Researcher: The target is a DUF402 domain-containing protein.

Target sequence: MTDRPAPGTRLTFRWRKWNGAPHWEHDCVYLGGDRWGDWFGQSAGWRSHRPGRDMRAETANVTLLPPSGDYALTLNRDHPRRVFVYIDLAWDLRWAENGEPEGVDMDLDVVRADDGRGIWIDDRDEWDEHRVAYGYPPHVVAHLEALAVDLEARVRAAEAPFDETTAGAWLAVLSRLEP

Starting minibinder: MNEEEKKEFEKEIYDLFAEFYILFIKFYAAYNASPGNEELKEEARETYEEAVEVYNKIKELVEKYPQYVTPMIKWIYEHVERQVKIMKELVKQL

Modelled complex:
């Protein structure tokens, strides 16, 4: 589906595992698009849940769905654990037929924390276990391993859209859409 | 049982998938860096055209041997189709 809902539309952003099992589901609002793709937002207190875990967003955040659909970029305002950038490596992240974003969580993450931990690729142990257990195709494995390294470098360079200016612009859009 | 034909199909289709995803990476690297840079815009356009050529080979192979298309191959093929459509729209905006 190429048409987008109106900004302000409430949606669920749905992750699945490679085998189709439910994973994280995030209550969010559509913010609009730019050259990087489509942006979604959560205000503080909005629900995020998966089997066995039910949480509320601790801070306002915005998430990019890029046209490549091979990662999601989340940018946080004043995260209590100082995580500014959180990138989920993904497969086939897209607008599903029901008009809501959906994709496969591919385990690897790229994280920037502003508390001295710096920038790193996270969850390599889970990645190694799941690529065998779920049978990820070799070309998918090769692509995502290379992408994680590339994303880490771009986060380190603070290139758009991984920078504070982009985050501030979309967080402002989120603020204007909520009372 | 056409076991040898099936093995040749599987090798060929997965080789084409691998080729496509090399072009997929190259496309987005050029596209994302292309504002203000006509050489990178042209690289993105050329890479898109190469990706379409690989997609057409994948499509012909799938149409010729539908009996060998596994659920995994189908899933990858649908992703390839979706990405070609997306790349086409992005190229129009360059």
């Amino acid at each position: 589906m190429t048409d987008r809902p109106a900004p302000g539309t409430r949606l669920t952003f749905r992750w699945r595992k490679w085998n189709g099992a439910p994973h994280w589901e995030h209550d969010c609002v559509y913010l609009g698009g730019d050259r990087w793709g489509d942006w979604f937002g959560q205000s503080a207190g909005w629900r995020s849940h998966r089997p066995g875990r039910d949480m509320r967003a601790e801070t306002a955040n915005v998430t990019l769905l890029p046209p490549s659909g091979d990662y999601a970029l989340t940018l946080n305002r004043d995260h209590p654990r100082r995580v500014f950038v959180y990138i989920d490596l993904a497969w086939d992240l897209r607008w599903a037929e029901n008009g809501e974003p959906e994709g496969v969580d591919m385990d690897l993450d790229v994280v920037r924390a502003d508390d001295g931990r710096g920038i790193w690729i996270d969850d390599r142990d889970e990645w190694d276990e799941h690529r065998v257990a779920y049978g990820y195709p070799p070309h998918v494995v090769a692509h995502l391993e290379a992408l994680a390294v590339d994303l880490e470098a771009r986060v380190r360079a603070a290139e758009a859209p991984f920078d504070e200016t982009t985050a501030g612009a979309w967080l402002a859009v989120l603020s204007r859409l909520e009372p | 049982m056409n076991e040898e034909e099936k093995k040749e199909f599987e090798k060929e289709i997965y080789d084409l998938f691998a080729e496509f995803y090399i072009l997929f990476i190259k496309f987005y690297a050029a596209y994302n860096a292309s504002p203000g840079n006509e050489e990178l815009k042209e690289e993105a356009r050329e890479t898109y055209e190469e990706a379409v050529e690989v997609y057409n080979k994948i499509k012909e192979l799938v149409e010729k041997y539908p009996q060998y298309v596994t659920p995994m191959i189908k899933w990858i093929y649908e992703h390839v189709e979706r990405q070609v459509k997306i790349m086409k729209e992005l190229v129009k905006q360059l």

None of these binders has been made or tested; all structures and binding effects are predictions.

How do tryptophan in place of the binder's Ile76 and lysine in place of its Arg82 affect complex formation?

Modeller: It is predicted to be strongly disfavoured. On binder helix 3, Ile76 rests against the target's Pro137 and His139, while Arg82 forms a salt bridge with its Asp92. The variant has no reliable placement, and neither swap can be singled out.

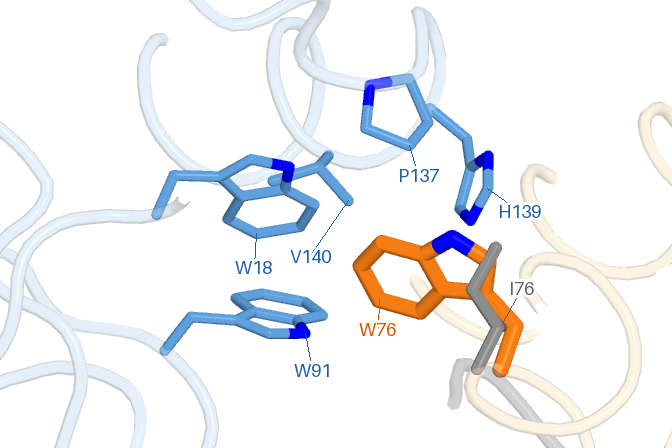
Tryptophan (orange) in place of Ile76 (gray), with target residues including Pro137 and His139 in blue. Here and below, any dashes link polar atoms that lie close in one sampled model; a bond that most other predictions lack is treated as absent in the text.

Researcher: What does tyrosine in place of Ala18 do to binding strength?

Modeller: Predicted strength is essentially unaffected. On helix 1, alanine only grazes the target's His139. Tyrosine packs against it without evident benefit, so the starting design remains the baseline.

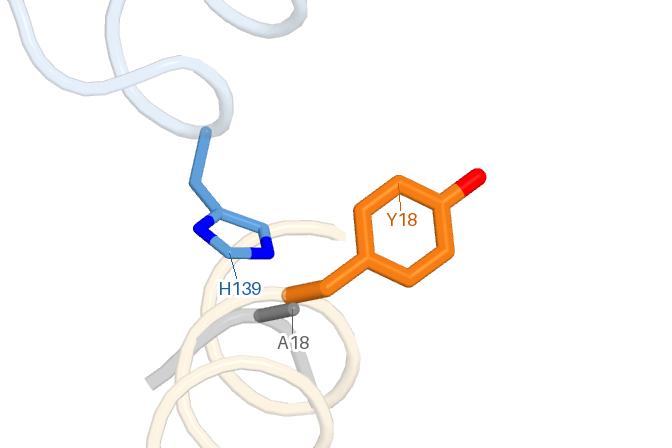
Tyrosine in place of Ala18, with target His139.

Researcher: With tyrosine in place of His79 and glutamate in place of Gln83, does the binder attach better?

Modeller: No, it is predicted to attach far less well. On helix 3, His79 lies against the target's Trp91 and Asp92, and Gln83 hydrogen-bonds to its backbone at Pro67 and Ser68. Glutamate lacks glutamine's hydrogen-bond donor, but without a dependable variant structure, that explanation is tentative.

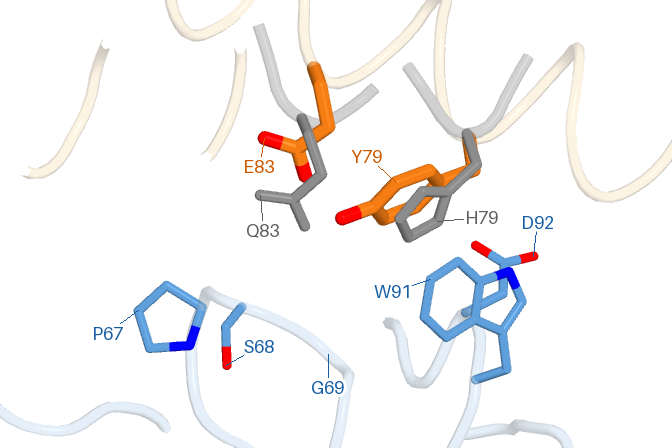
Tyrosine in place of His79 and glutamate in place of Gln83, with target Pro67, Ser68, Trp91 and Asp92.

Researcher: Does glutamate in place of Tyr28 strengthen binding?

Modeller: No, modelled binding gets much weaker, with no clear bound arrangement. This helix 1 ring covers the target's loop residues Pro67 and Ser68. A charged carboxylate is probably a poor substitute against proline's nonpolar ring.

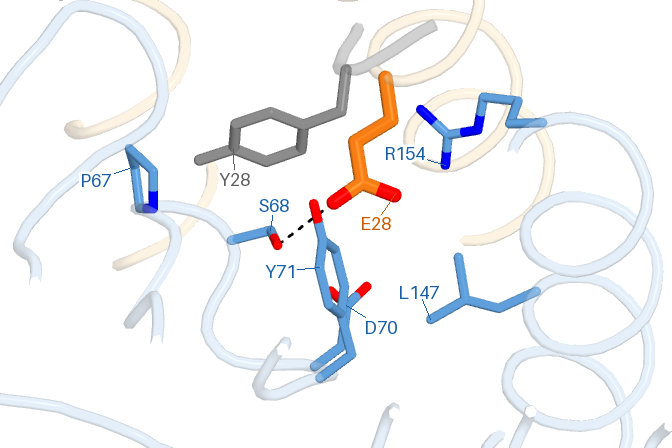
Glutamate in place of Tyr28, with target Pro67 and Ser68.

Researcher: Do aspartate in place of Arg82 and valine in place of Gln83 improve, impair or maintain binding?

Modeller: They are expected to impair it severely, leaving the docking uncertain. Aspartate would put a negative charge near the target's Asp92, and valine cannot reproduce glutamine's hydrogen bonds. Either could contribute.

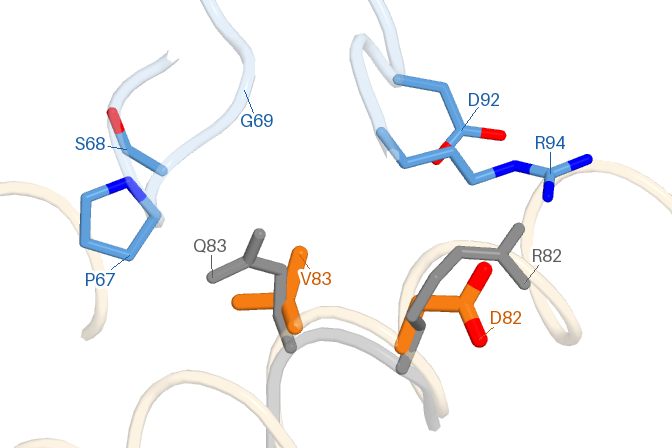
Aspartate in place of Arg82 and valine in place of Gln83, overlaid on the baseline pose with target Pro67, Ser68 and Asp92.

Researcher: If built, would a variant with methionine in place of Tyr28 and leucine in place of Asn32 beat the baseline?

Modeller: Probably not; it is predicted to fall far short and finds no convincing fit. Asn32, on helix 1, has a backbone hydrogen bond with the target's Arg35 and touches its Trp36. Losing the Tyr28 ring may be enough, though the effects cannot be separated.

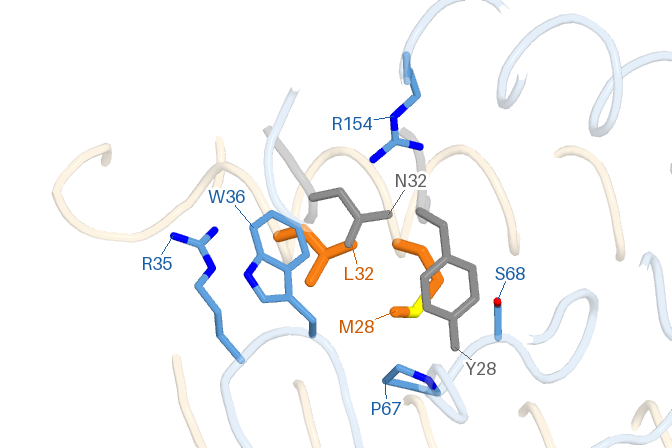
Methionine in place of Tyr28 and leucine in place of Asn32, with target Arg35, Trp36, Pro67 and Ser68.

Researcher: How does phenylalanine in place of Arg82 affect complex formation?

Modeller: It is predicted to be disfavoured. Phenylalanine still leans on the target's Arg94 and removes a nearby like charge, but sacrifices the Asp92 salt bridge, which apparently matters more. Binder Phe24 also loses its packing against target Asp70.

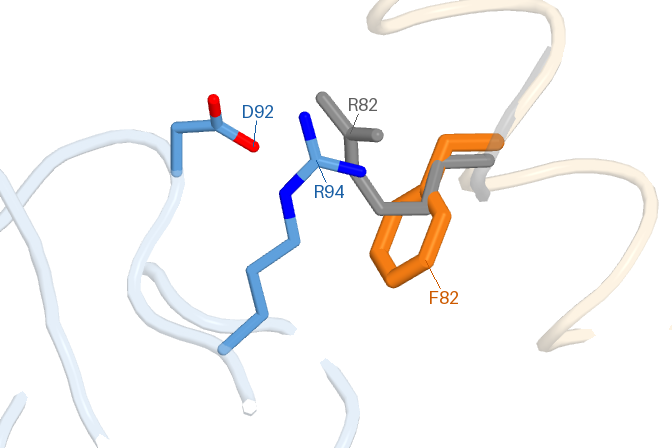
Phenylalanine in place of Arg82, with target Asp92 and Arg94.

Researcher: What happens to binding strength with leucine in place of both Trp75 and Gln83?

Modeller: Computed strength drops sharply, and no trustworthy complex emerges. Trp75, on helix 3, meets the target's Trp18 and Trp91. Leucine offers less surface there and no side-chain hydrogen bonding at 83, so either loss might matter.

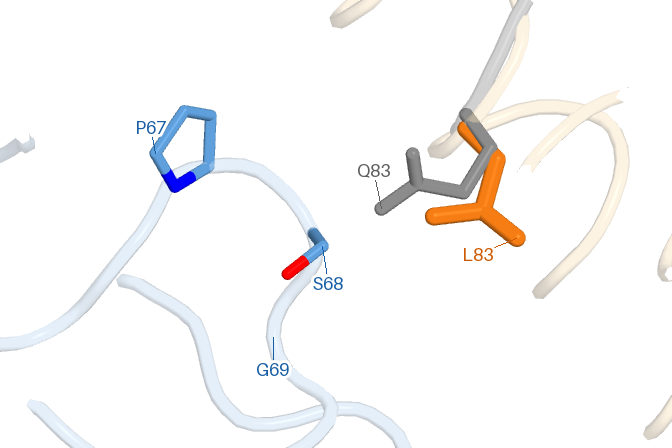
Leucine in place of Gln83, overlaid on the baseline pose with target Pro67, Ser68 and Gly69.

Researcher: Does the binder attach better with asparagine in place of Phe24 and alanine in place of Gln83?

Modeller: No, predicted attachment is much poorer. Phe24, on helix 1, packs against the target's Ser68, Asp70 and His143; asparagine merely brushes Asp70 and His143. Ala83 makes no lasting contact. Binder Tyr21 picks up target His143, seemingly too little to compensate.

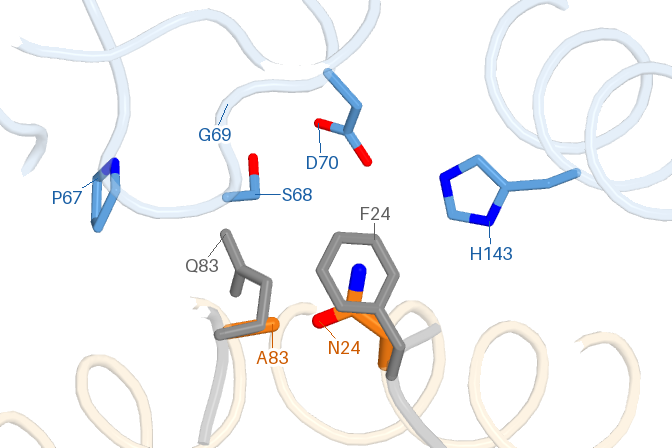
Asparagine in place of Phe24 and alanine in place of Gln83, with target Ser68, Asp70 and His143.

Researcher: Do leucine in place of Phe17 and methionine in place of Ile76 strengthen binding?

Modeller: Yes, predicted binding strengthens, and both enter the baseline. Leu17, on helix 1, keeps the contact with target His139, and Met76 keeps Pro137 and His139. Binder Trp75 gains a hydrogen bond to target Asp92, which may help. However, the binder's Phe24 and Met72 lose packing against Asp70 and Pro137 respectively, and Gln83 loses its Pro67 hydrogen bond, so the contacts give no clear explanation.

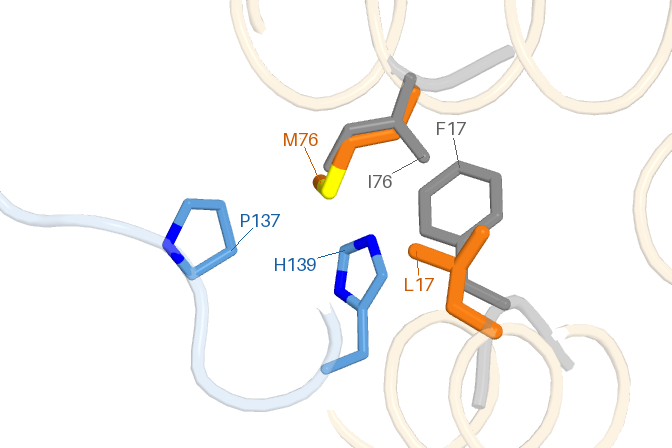
Leucine in place of Phe17 and methionine in place of Ile76, with target Pro137 and His139.

Researcher: Would lysine in place of Tyr28 and histidine in place of Arg82 improve, impair or maintain binding?

Modeller: The prediction is severe impairment, with no settled binding position. Lysine has no ring to lay over the target's Pro67, and the shorter, mostly neutral histidine probably cannot sustain the Asp92 salt bridge.

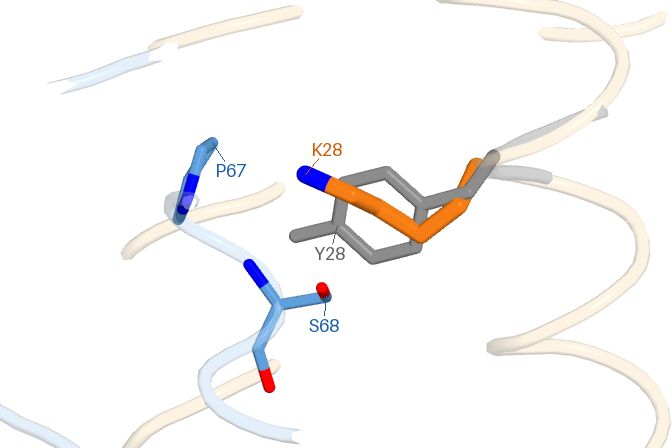
Lysine in place of Tyr28, overlaid on the baseline pose with target Pro67 and Ser68.

Researcher: Would histidine in place of Phe24 and aspartate in place of Met76 beat the baseline?

Modeller: Probably not; they are predicted to be about even, so neither swap is kept. His24 preserves packing against the target's Ser68 and His143 and hydrogen-bonds to the Ser68 backbone. Asp76 trades its packing for a hydrogen bond to target His139. Binder Tyr21 and Tyr31 add backbone hydrogen bonds with His143 and Arg35 respectively. The polar gains may offset the lost packing.

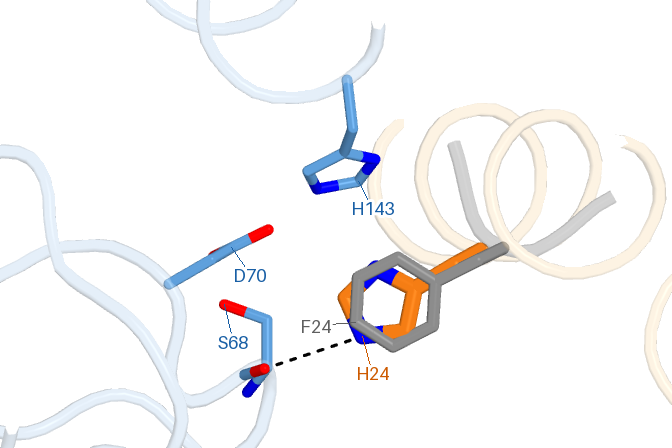
Histidine in place of Phe24, with target Ser68, Asp70 and His143.

Researcher: What does proline in place of Arg82 mean for complex formation?

Modeller: It is predicted to be heavily disfavoured, and the binder cannot be placed reliably. Proline cannot form the salt bridge to the target's Asp92 and, lacking a backbone amide hydrogen, may also distort helix 3.

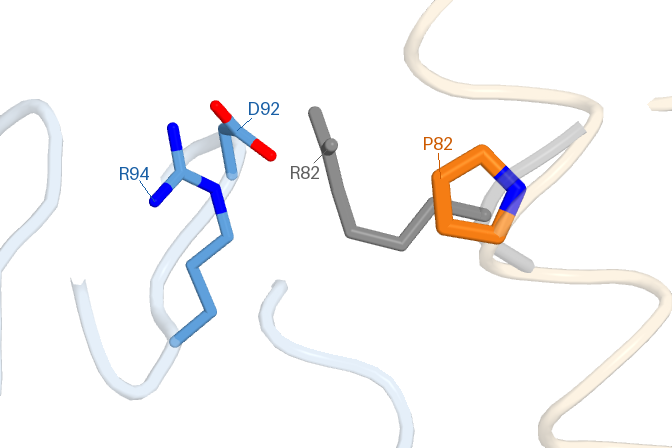
Proline in place of Arg82, with target Asp92 and Arg94.

Researcher: How do arginine in place of Leu17 and leucine in place of Arg82 change binding strength?

Modeller: Modelled strength decreases greatly, with no credible docking. Leucine removes the charge paired with the target's Asp92, while arginine may suit the packing against its His139 poorly.

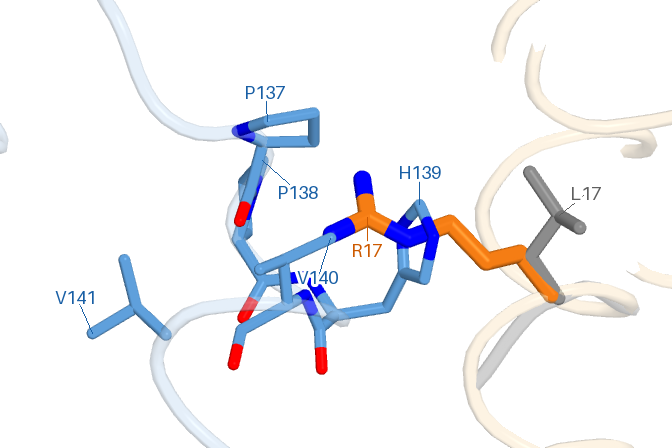
Arginine in place of Leu17, overlaid on the baseline pose with target Pro137, His139 and Val140.

Researcher: With lysine in place of Ala29, does the binder attach better?

Modeller: Yes, it is predicted to attach better, and Lys29 joins the baseline. Alanine on helix 1 has no stable contact, whereas lysine just reaches the target's Asp150, suggesting charge attraction. Other gains may contribute: binder Met72 regains target Pro137, and Met76 meets target Trp18 and Trp91.

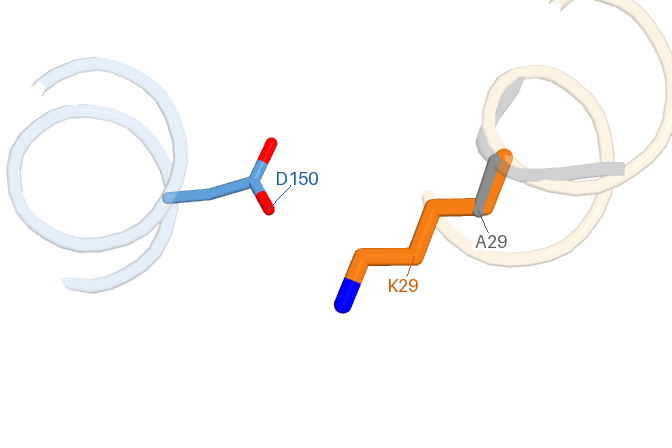
Lysine in place of Ala29, with target Asp150.

Researcher: Do leucine in place of Tyr14 and tryptophan in place of His79 strengthen binding?

Modeller: No, computed binding gets far weaker. Tyr14, on helix 1, sits against the target's His139; in the variant, both Leu14 and Leu17 lack that packing. Trp79 retains target Trp91 and Asp92, but binder Met72 loses Pro137 and Met76 loses Trp18. The missing tyrosine or the bulkier tryptophan could be responsible.

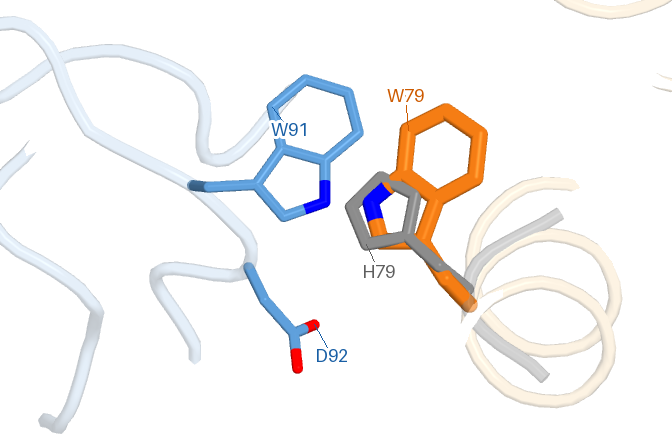
Tryptophan in place of His79, with target Trp91 and Asp92.

Researcher: Does serine in place of Gln83 improve, impair or maintain binding?

Modeller: It is expected to maintain it, and glutamine stays. In this baseline Gln83 only skims the target's Pro67 and Ser68, so serine's lack of steady contact probably costs little. Binder Met76 also picks up target Val140.

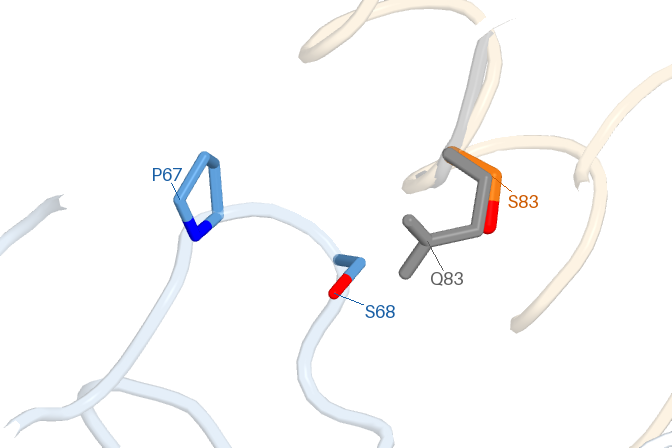
Serine in place of Gln83, with target Pro67 and Ser68.

Researcher: If built, would a variant with phenylalanine in place of Ile25 and asparagine in place of His79 beat the baseline?

Modeller: Most likely yes, according to the prediction, and both swaps are kept. On helix 1, Ile25 meets only the target's His143, while phenylalanine extends along that target helix to Ala146, Leu147 and Asp150. Asn79 exchanges histidine's packing for a hydrogen bond to target Asp92. Elsewhere in the binder, Lys29 forms a salt bridge with Asp150, Tyr21 reaches His143, and Gln83 hydrogen-bonds to the Ser68 backbone. Neither swap can take sole credit.

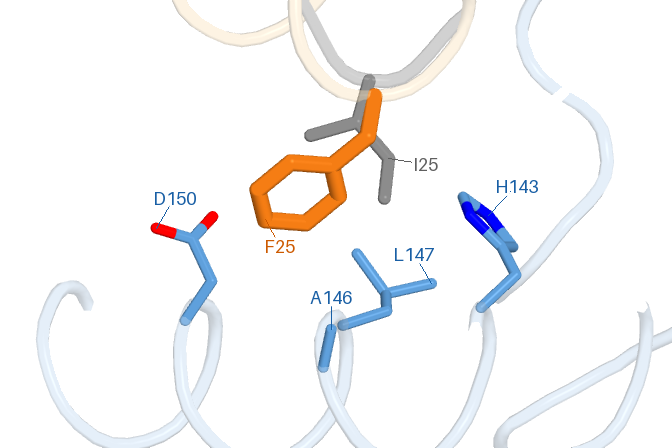
Phenylalanine in place of Ile25, with target His143, Ala146, Leu147 and Asp150.

Researcher: Which design is best overall?

Modeller: That variant, carrying Leu17, Phe25, Lys29, Met76 and Asn79. It is predicted to bind far better than the start, with a confidently modelled interface.

Final sequence: MNEEEKKEFEKEIYDLLAEFYILFFKFYKAYNASPGNEELKEEARETYEEAVEVYNKIKELVEKYPQYVTPMIKWMYENVERQVKIMKELVKQL

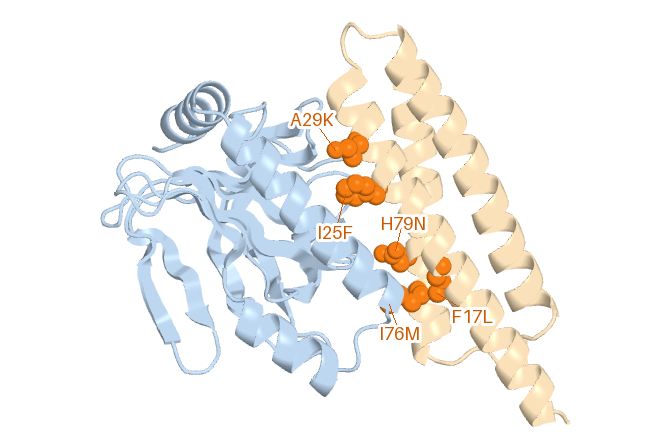
The final complex, with the target pale blue, the binder pale orange and the changed side chains as orange spheres.

Researcher: What does this target want from a binder?

Modeller: On helix 1, the predictions favour an aromatic ring at 28 over the target's Pro67 and Ser68, and a positive charge at 29 near its Asp150. Rings at 14, 21, 24 and 25, with leucine at 17, cover the target helix bearing His139 and His143.

On helix 3, they favour arginine at 82 for the target's Asp92. The best design adds a compact hydrogen-bonding residue at 79, plus tryptophan at 75 and methionine at 76 against the target's Trp18 and Trp91, though no variant isolates those choices.

They argue against replacing Arg82 or Tyr28 and, on weaker evidence from paired swaps, against enlarging the ring at 79, putting tryptophan at 76, or removing the rings at 14, 24 and 75.